Target, a LysR substrate-binding domain-containing protein from Mycobacteriaceae: MKWHPLFTQPLYAVVDPEHPLAHREVIGFEELAGQPFVALDRNHTLRRIFDDACERHGIRPTIAFEGADICTLRGLIGAGLGVGVLPRAATPPPDIVEIAVDDTQLVRPIAVGWMTNRYLPPSAAAFRDTVIASCGLPEHDFKSAARRIAG

Starting design, a 92-residue minibinder: GSFNFGVIIFFDGNKLYFRPDSSEEPFSVELPPFTSSEFAKDLFALIIYALDDDVSSEEAIELLKKLLRAYGFDPDDFELDRKPFPELEEED

Co-folded model of the target and the binder:
Amino acid sequence: MKWHPLFTQPLYAVVDPEHPLAHREVIGFEELAGQPFVALDRNHTLRRIFDDACERHGIRPTIAFEGADICTLRGLIGAGLGVGVLPRAATPPPDIVEIAVDDTQLVRPIAVGWMTNRYLPPSAAAFRDTVIASCGLPEHDFKSAARRIAG
Amino acid sequence: GSFNFGVIIFFDGNKLYFRPDSSEEPFSVELPPFTSSEFAKDLFALIIYALDDDVSSEEAIELLKKLLRAYGFDPDDFELDRKPFPELEEED
């Protein structure tokens, strides 16, 4: 097996619009200390990234709710049941606010992988090489491209 | 073992798999035998959009069908399927 990193997705603090932090453009991760958190279960990579961030910042989080998927967590946050640390939504619901966090390690890495002991067809190799080359340039607006396709 | 990446786009032959962070089953798309860089970029953009958990698996499949049609392919000729994501191990 081989893999190549492509890019990282920043994670955002996610709160309801009435939250005291909702007007902020950027926060330090430590500003979430003492909040009730809404998190994915421990089998998810996003949960491991969150737990590592808490450790790095000396925070012992209170997990008020544990959910199976990001859309459910956004619903709980919008209902005012806690705060979350999640990737940016492509189309954010109106009942949440996403706030940048000043932590360069608070990211979800994305990679491409392939089997080394199997034939990689030309179409798959071309796709891999195109994606790697595209991610080496300034970020293209992938979300706008996807929305145009959806049409 | 485990791997350090949150999201993996994985090839097995001409099939592209992706492993979401959520509990949703991964899905695969069979690549056409001749792909352009434009198709590859659009397919990648669609994959990232679907992996952000804003899009149901049903919606993602319908978007993949639209993309295939836009590039002159018949979606019925392609396997758009849910398959077990291959177990990946960190290489030393």

The site centred on the target strand from Arg108 to Trp114, which paired with the binder's first strand. Nearby, target Leu6, Phe7, Phe127, Val131 and Phe142 offered a hydrophobic surface to the binder's first helix. Every structure and binding effect described here was computed, not measured.

The first mutant combined D21N, K41L and D52N. Binder Asp21 had touched target His44 and Thr45, Lys41 had rested on target Thr130, and Asp52 had formed salt bridges with target Arg108 and Lys143. Swapped into the starting design, the mutations were predicted to boost binding, and this became the current lead. Asn52 kept a hydrogen bond to target Gln9 and added a backbone one to target Arg74, Leu41 stayed put, and Asn21 only grazed the target. Those salt bridges were apparently dispensable.

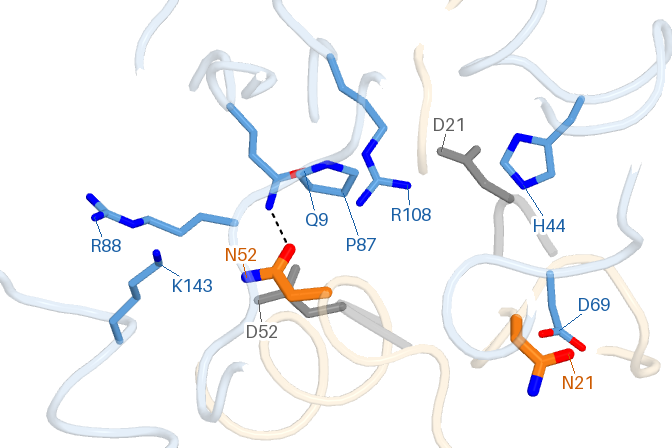
D52N and D21N near target Gln9, His44 and Arg108, with old side chains gray, new ones orange and target residues blue. Here and below, any dashes link polar atoms that lie close in one sampled model; only those that persist from model to model count as bonds in the text.

Next came D12S, N14A, T35V and I48G. Binder Asp12 had paired with target Arg118 and Ile48 had contacted target Phe7; the others were peripheral. Calculations indicated a neutral effect on complex formation, so the lead stayed. Both contacts disappeared, perhaps offset by Val35 settling against target Ser123.

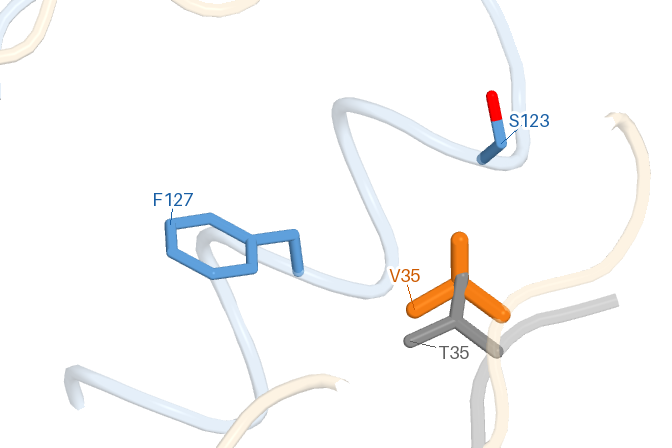
T35V beside target Ser123 and Phe127.

I9L, D42T, L43K and F44Y altered the paired strand and first helix. Binder Ile9 had touched target Val112, Asp42 target Arg148, Leu43 target Phe127, and Phe44 the hydrophobic surface. The predicted effect on binding was strongly negative. No reliable pose emerged, possibly because a charge and a hydroxyl were costly to bury.

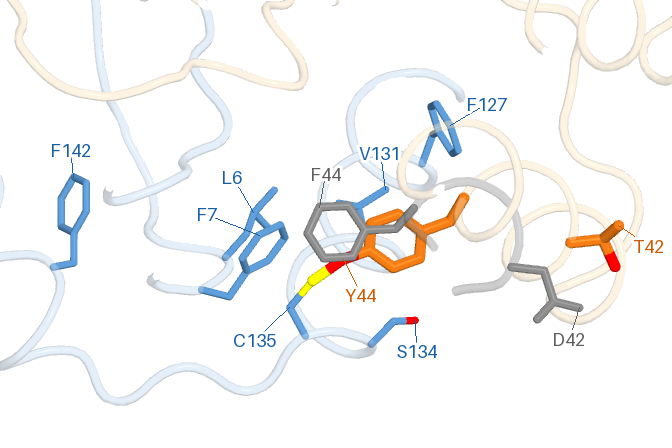
F44Y and D42T with target Phe7, Phe127 and Phe142.

Another mutant carried F11L, P20E, S23D and S37P. Binder Phe11 had lain against target Val112, Leu120 and Phe127, while the other three made little contact. It was classified as strongly affinity-enhancing in the predictions and became the current lead. Leu11 occupied much the same hydrophobic site. Glu20 formed a backbone hydrogen bond with target Thr45 and a salt bridge with target Arg108, while binder residues 21 to 23 bonded to target Asp41 and Asn43. This newly anchored loop plausibly explained the gain, although no mutation was tested alone.

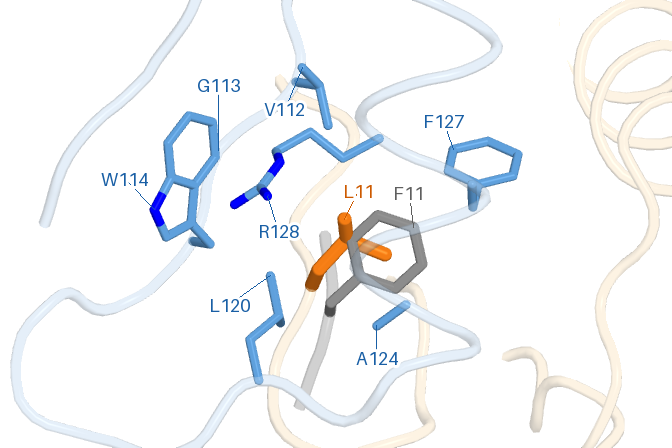
F11L among target Val112, Ala124 and Phe127.

E20P, N21D, L41R and N52D followed. Binder Glu20 and Asn21 had anchored that loop, Leu41 had touched target Thr130, and Asn52 had bonded to target Gln9. In the current lead, these changes were predicted to impair binding. Both aspartates formed salt bridges with target Arg108, but Pro20 lost contact and binder Ser22 lost its hydrogen bonds. Charge pairing apparently could not replace the anchoring.

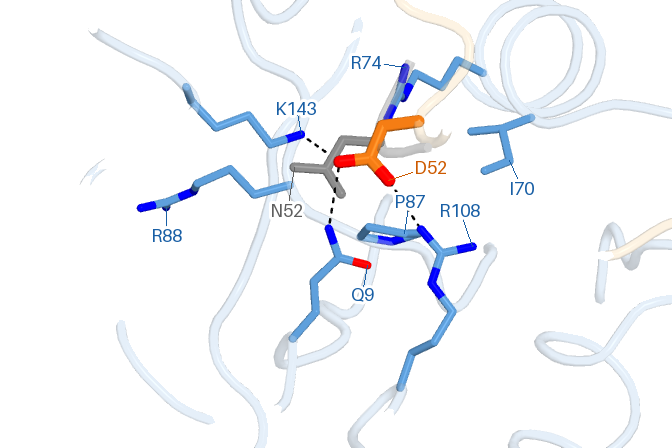
N52D near target Gln9, Arg108 and Lys143.

L31Y, P33Y, N52Y and L67I introduced three aromatic rings. Binder Leu31 had contacted target Ser123 and Ala124, Asn52 had bonded to target Gln9 and Arg74, and the others contributed little. Calculations indicated that the set strongly disfavored complex formation. Tyr52 lost both bonds and the loop shed several more, suggesting that the added bulk disturbed the fit.

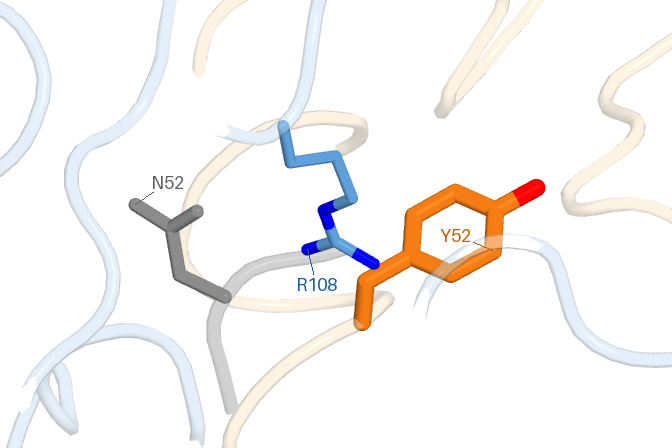
N52Y near target Arg108, with the old binder overlaid on the new pose.

F5I, L51P and N52D were tried together. Binder Phe5 had come to rest on target Arg48, Ile49 and Asp52, Leu51 had bonded through its backbone to target Arg108, and Asn52 to target Gln9. The computed effect was strongly negative. All these contacts vanished. Isoleucine may have covered too little surface, and proline may have distorted the helix.

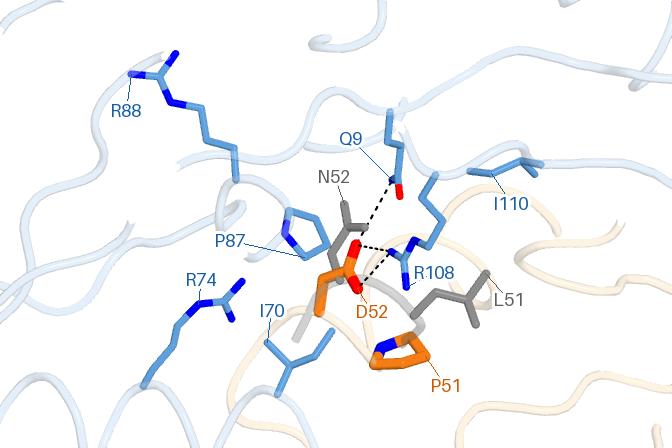
N52D and L51P near target Gln9, Arg74 and Arg108.

E20A, L31A and Y49R changed binder residues that had touched target His44, Ala124 and Ala90, respectively. The predicted classification was strongly affinity-reducing. Ala31 and Arg49 made no lasting contact, Ala20 hardly any, and binder Asn21 released target Asp41. Losing several supports at once probably loosened the complex.

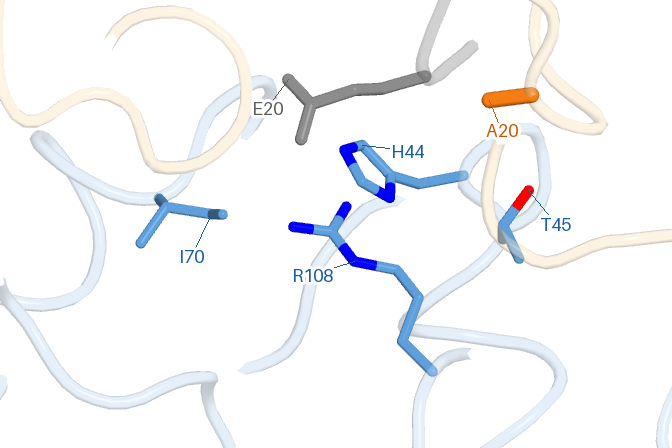
E20A near target His44, Thr45 and Arg108.

In the mutant with P32L, L63W and E89H, only binder Leu63 had made firm contact, with target Ile149. Placed in the current lead, the changes were predicted to weaken binding. Trp63 also reached target Ala146, but binder Glu20 and Asn21 lost hydrogen bonds. The local contacts did not explain the decline.

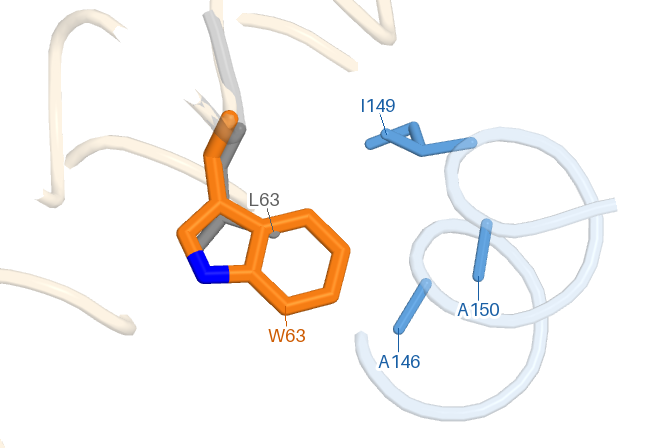
L63W against target Ala146, Ile149 and Ala150.

F3H, I8T and D54G came next. Binder Phe3 had contacted target Trp3, Pro109 and Ala111, Ile8 had brushed the target strand, and Asp54 had been free. Calculations indicated essentially unchanged complex formation, and the lead stayed. His3 largely disengaged and the loop lost bonds, but Thr8 bonded to the backbone of target Ala111, perhaps compensating.

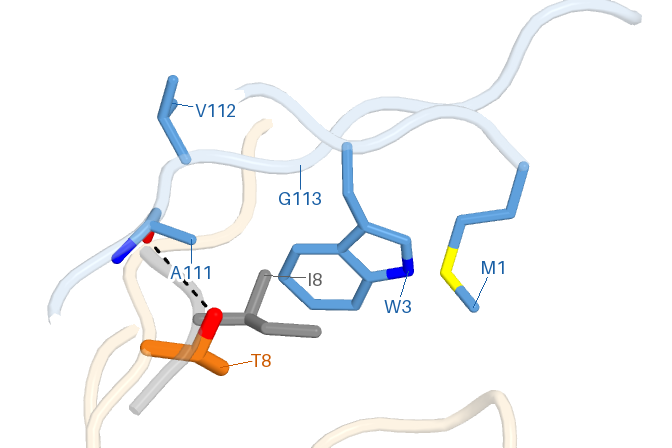
I8T beside target Ala111, Val112 and Gly113.

D42N, E89N and E91G removed three acidic groups. Only binder Asp42 had engaged the target, at Arg148 and Ile149. The predicted effect was neutral, leaving the lead in place. Asn42 kept the Ile149 contact without the Arg148 salt bridge, which therefore seemed to matter little.

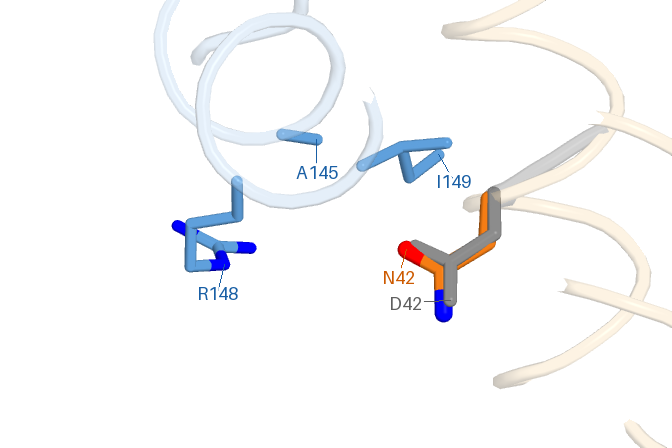
D42N near target Arg148 and Ile149.

F5Y, L41R, A45K and D54S were then combined. Binder Phe5 had lain on target Arg48, Ile49 and Asp52, and Leu41 on target Thr130; the others had little contact. The mutant was computed to be affinity-neutral and was not kept. None of the new residues engaged firmly, suggesting some tolerance at these positions.

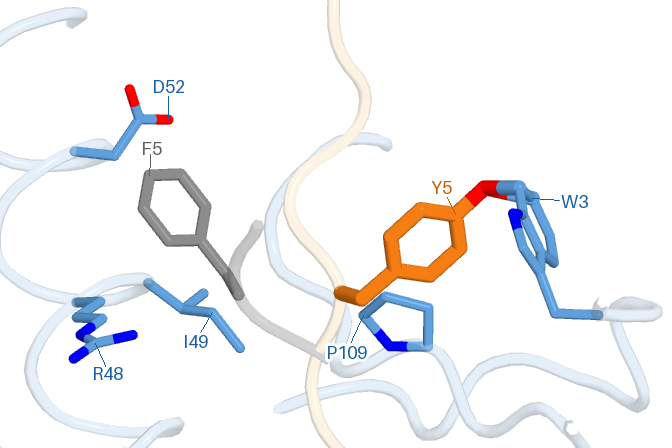
F5Y near target Arg48, Ile49 and Pro109.

With I8T, E20M, L51H and E91S, the main contacts at stake were binder Glu20 with target Thr45 and Arg108, and Leu51 with the same arginine. Introduced into the current lead, the mutations impaired predicted binding. Thr8 and His51 made hydrogen bonds, but Met20 disengaged and binder Val7 lost its strand pairing. Those losses probably outweighed the gains.

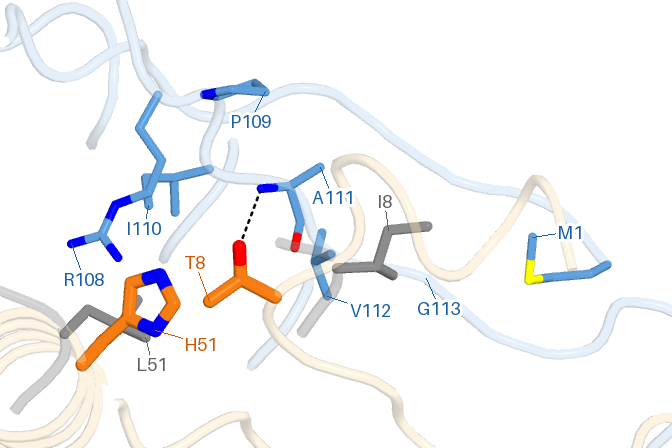
I8T and L51H along target Arg108 to Gly113.

F5Y returned alongside T35I and L88S. Binder Phe5 had touched target Arg48, Ile49 and Asp52, Thr35 target Ser123, and Leu88 had skimmed target Met1. Calculations indicated that this combination favored complex formation, making it the current lead. Tyr5 kept the same partners, Ile35 extended to target Ala126 and Phe127, and binder Pro32 gained a backbone bond to target Ser123. Isoleucine's wider hydrophobic contact was a plausible, though not isolated, cause.

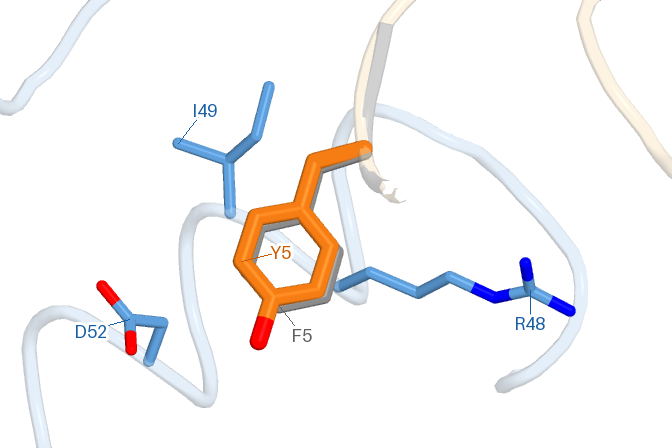
F5Y against target Arg48, Ile49 and Asp52.

I35W, A45K, I47Y and D53I followed. Binder Ile35 and, faintly, Ile47 had touched target Phe127, Ala45 target Ala145, and Asp53 had bonded to the backbone of target Ile70 and Cys71. The predicted effect was strongly negative. Trp35 gained no partners, Tyr47 made no contact, and Ile53 lost the hydrogen bonds. Since A45K had been tolerated before, the other changes were likelier causes.

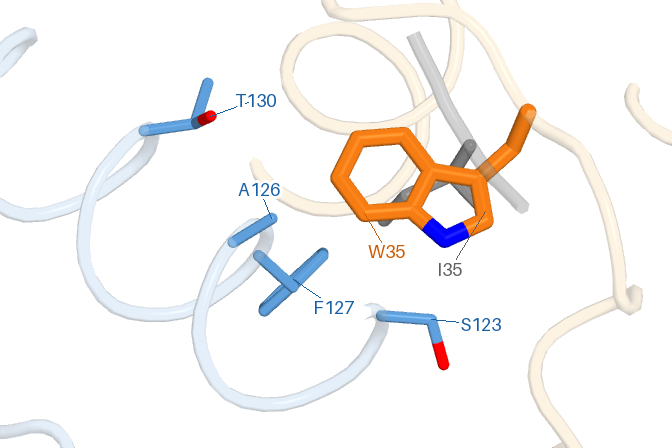
I35W beside target Ser123, Ala126 and Phe127.

Another mutant held G13N, L16D, E20Y and A45V. Binder Gly13 had been marginal, while Leu16, Glu20 and Ala45 had touched target Phe127, His44 and Ala145, respectively. The prediction classed it as affinity-reducing. Val45 gained hydrophobic partners, but Asp16 left target Phe127 and Tyr20 disengaged. A charge probably suited that aromatic surface poorly, and the loop again lost anchoring.

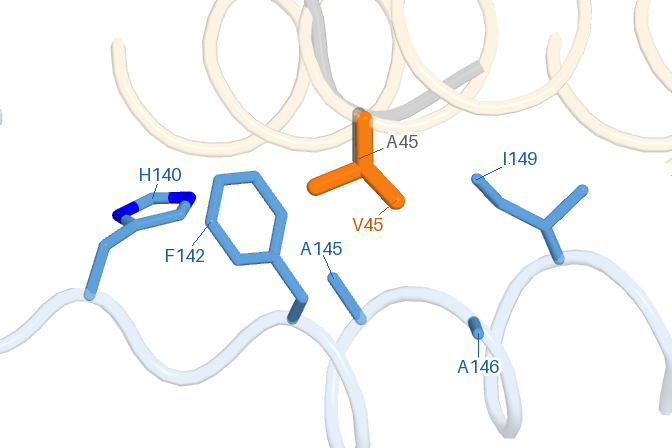
A45V among target Phe142, Ala145 and Ile149.

V7I, S22G and E89Y were tested next. Binder Val7 had paired with the target strand, Ser22 had bonded to target Asn43 and Arg48, and Glu89 had been free. Swapped into the current lead, they left predicted binding about the same and were not kept. Ile7 and Gly22 preserved the backbone bonds, which evidently tolerated these side chains.

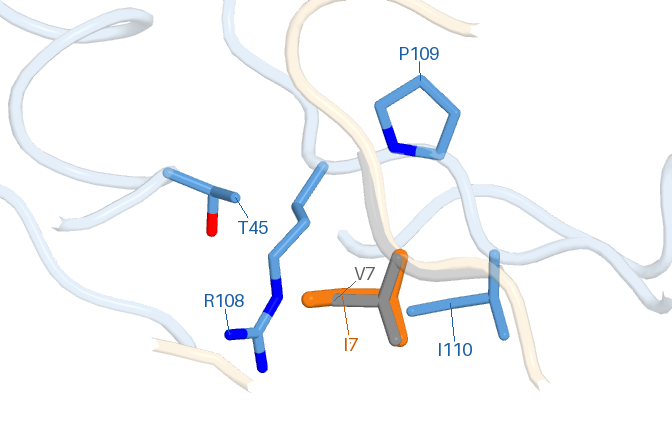
V7I near target Thr45, Arg108 and Ile110.

F3Y, F44Q and L51F changed binder Phe3, which had touched target Trp3 and Pro109, Phe44, which had filled the hydrophobic surface, and Leu51, which had bonded to target Arg108. Calculations indicated that they strongly disfavored complex formation. Tyr3 and Phe51 lost their hold, and Gln44 retained only target Val131. A polar amide was probably a poor substitute for the buried ring.

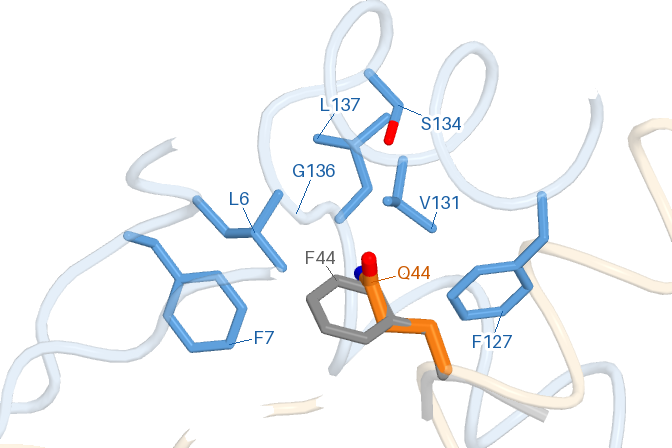
F44Q near target Phe7, Phe127 and Val131.

The best design, predicted to bind far better than the start and with a confident interface, carried F5Y, F11L, P20E, D21N, S23D, T35I, S37P, K41L, D52N and L88S: GSFNYGVIIFLDGNKLYFRENSDEEPFSVELPPFISPEFALDLFALIIYALNDDVSSEEAIELLKKLLRAYGFDPDDFELDRKPFPESEEED

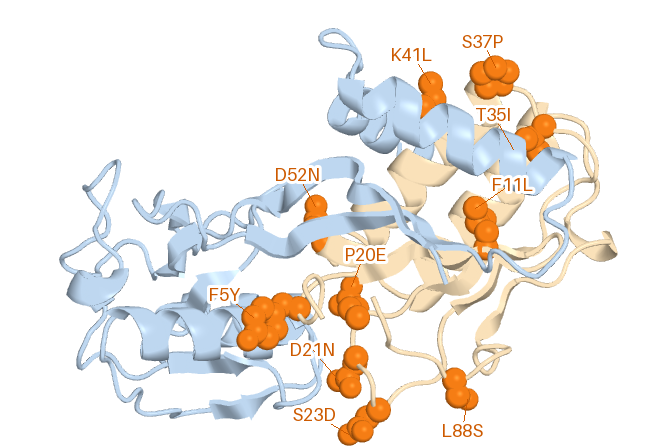
The final complex, with the target pale blue, the binder pale orange and changed side chains as orange spheres.

The predictions favored a binder that paired its backbone at positions 7, 9 and 11 with target Pro109, Ala111 and Gly113. They favored Phe44 on the hydrophobic surface, with aliphatic residues at binder positions 11, 16, 35 and 43 around target Phe127. At the edges, they favored an aromatic residue at binder position 5, a polar loop from Glu20 to Asp23 against target Asp41 to Thr45, and small hydrogen-bonding residues such as Asn52 and Asp53.

Because mutations came in groups, individual effects remained inferences. Even so, the predictions argued against polar or charged replacements at binder positions 16, 43 and 44, replacing Glu20 or Leu51, and putting bulky hydrophobic groups at 52 or 53. Extra salt bridges did not reliably improve predicted binding.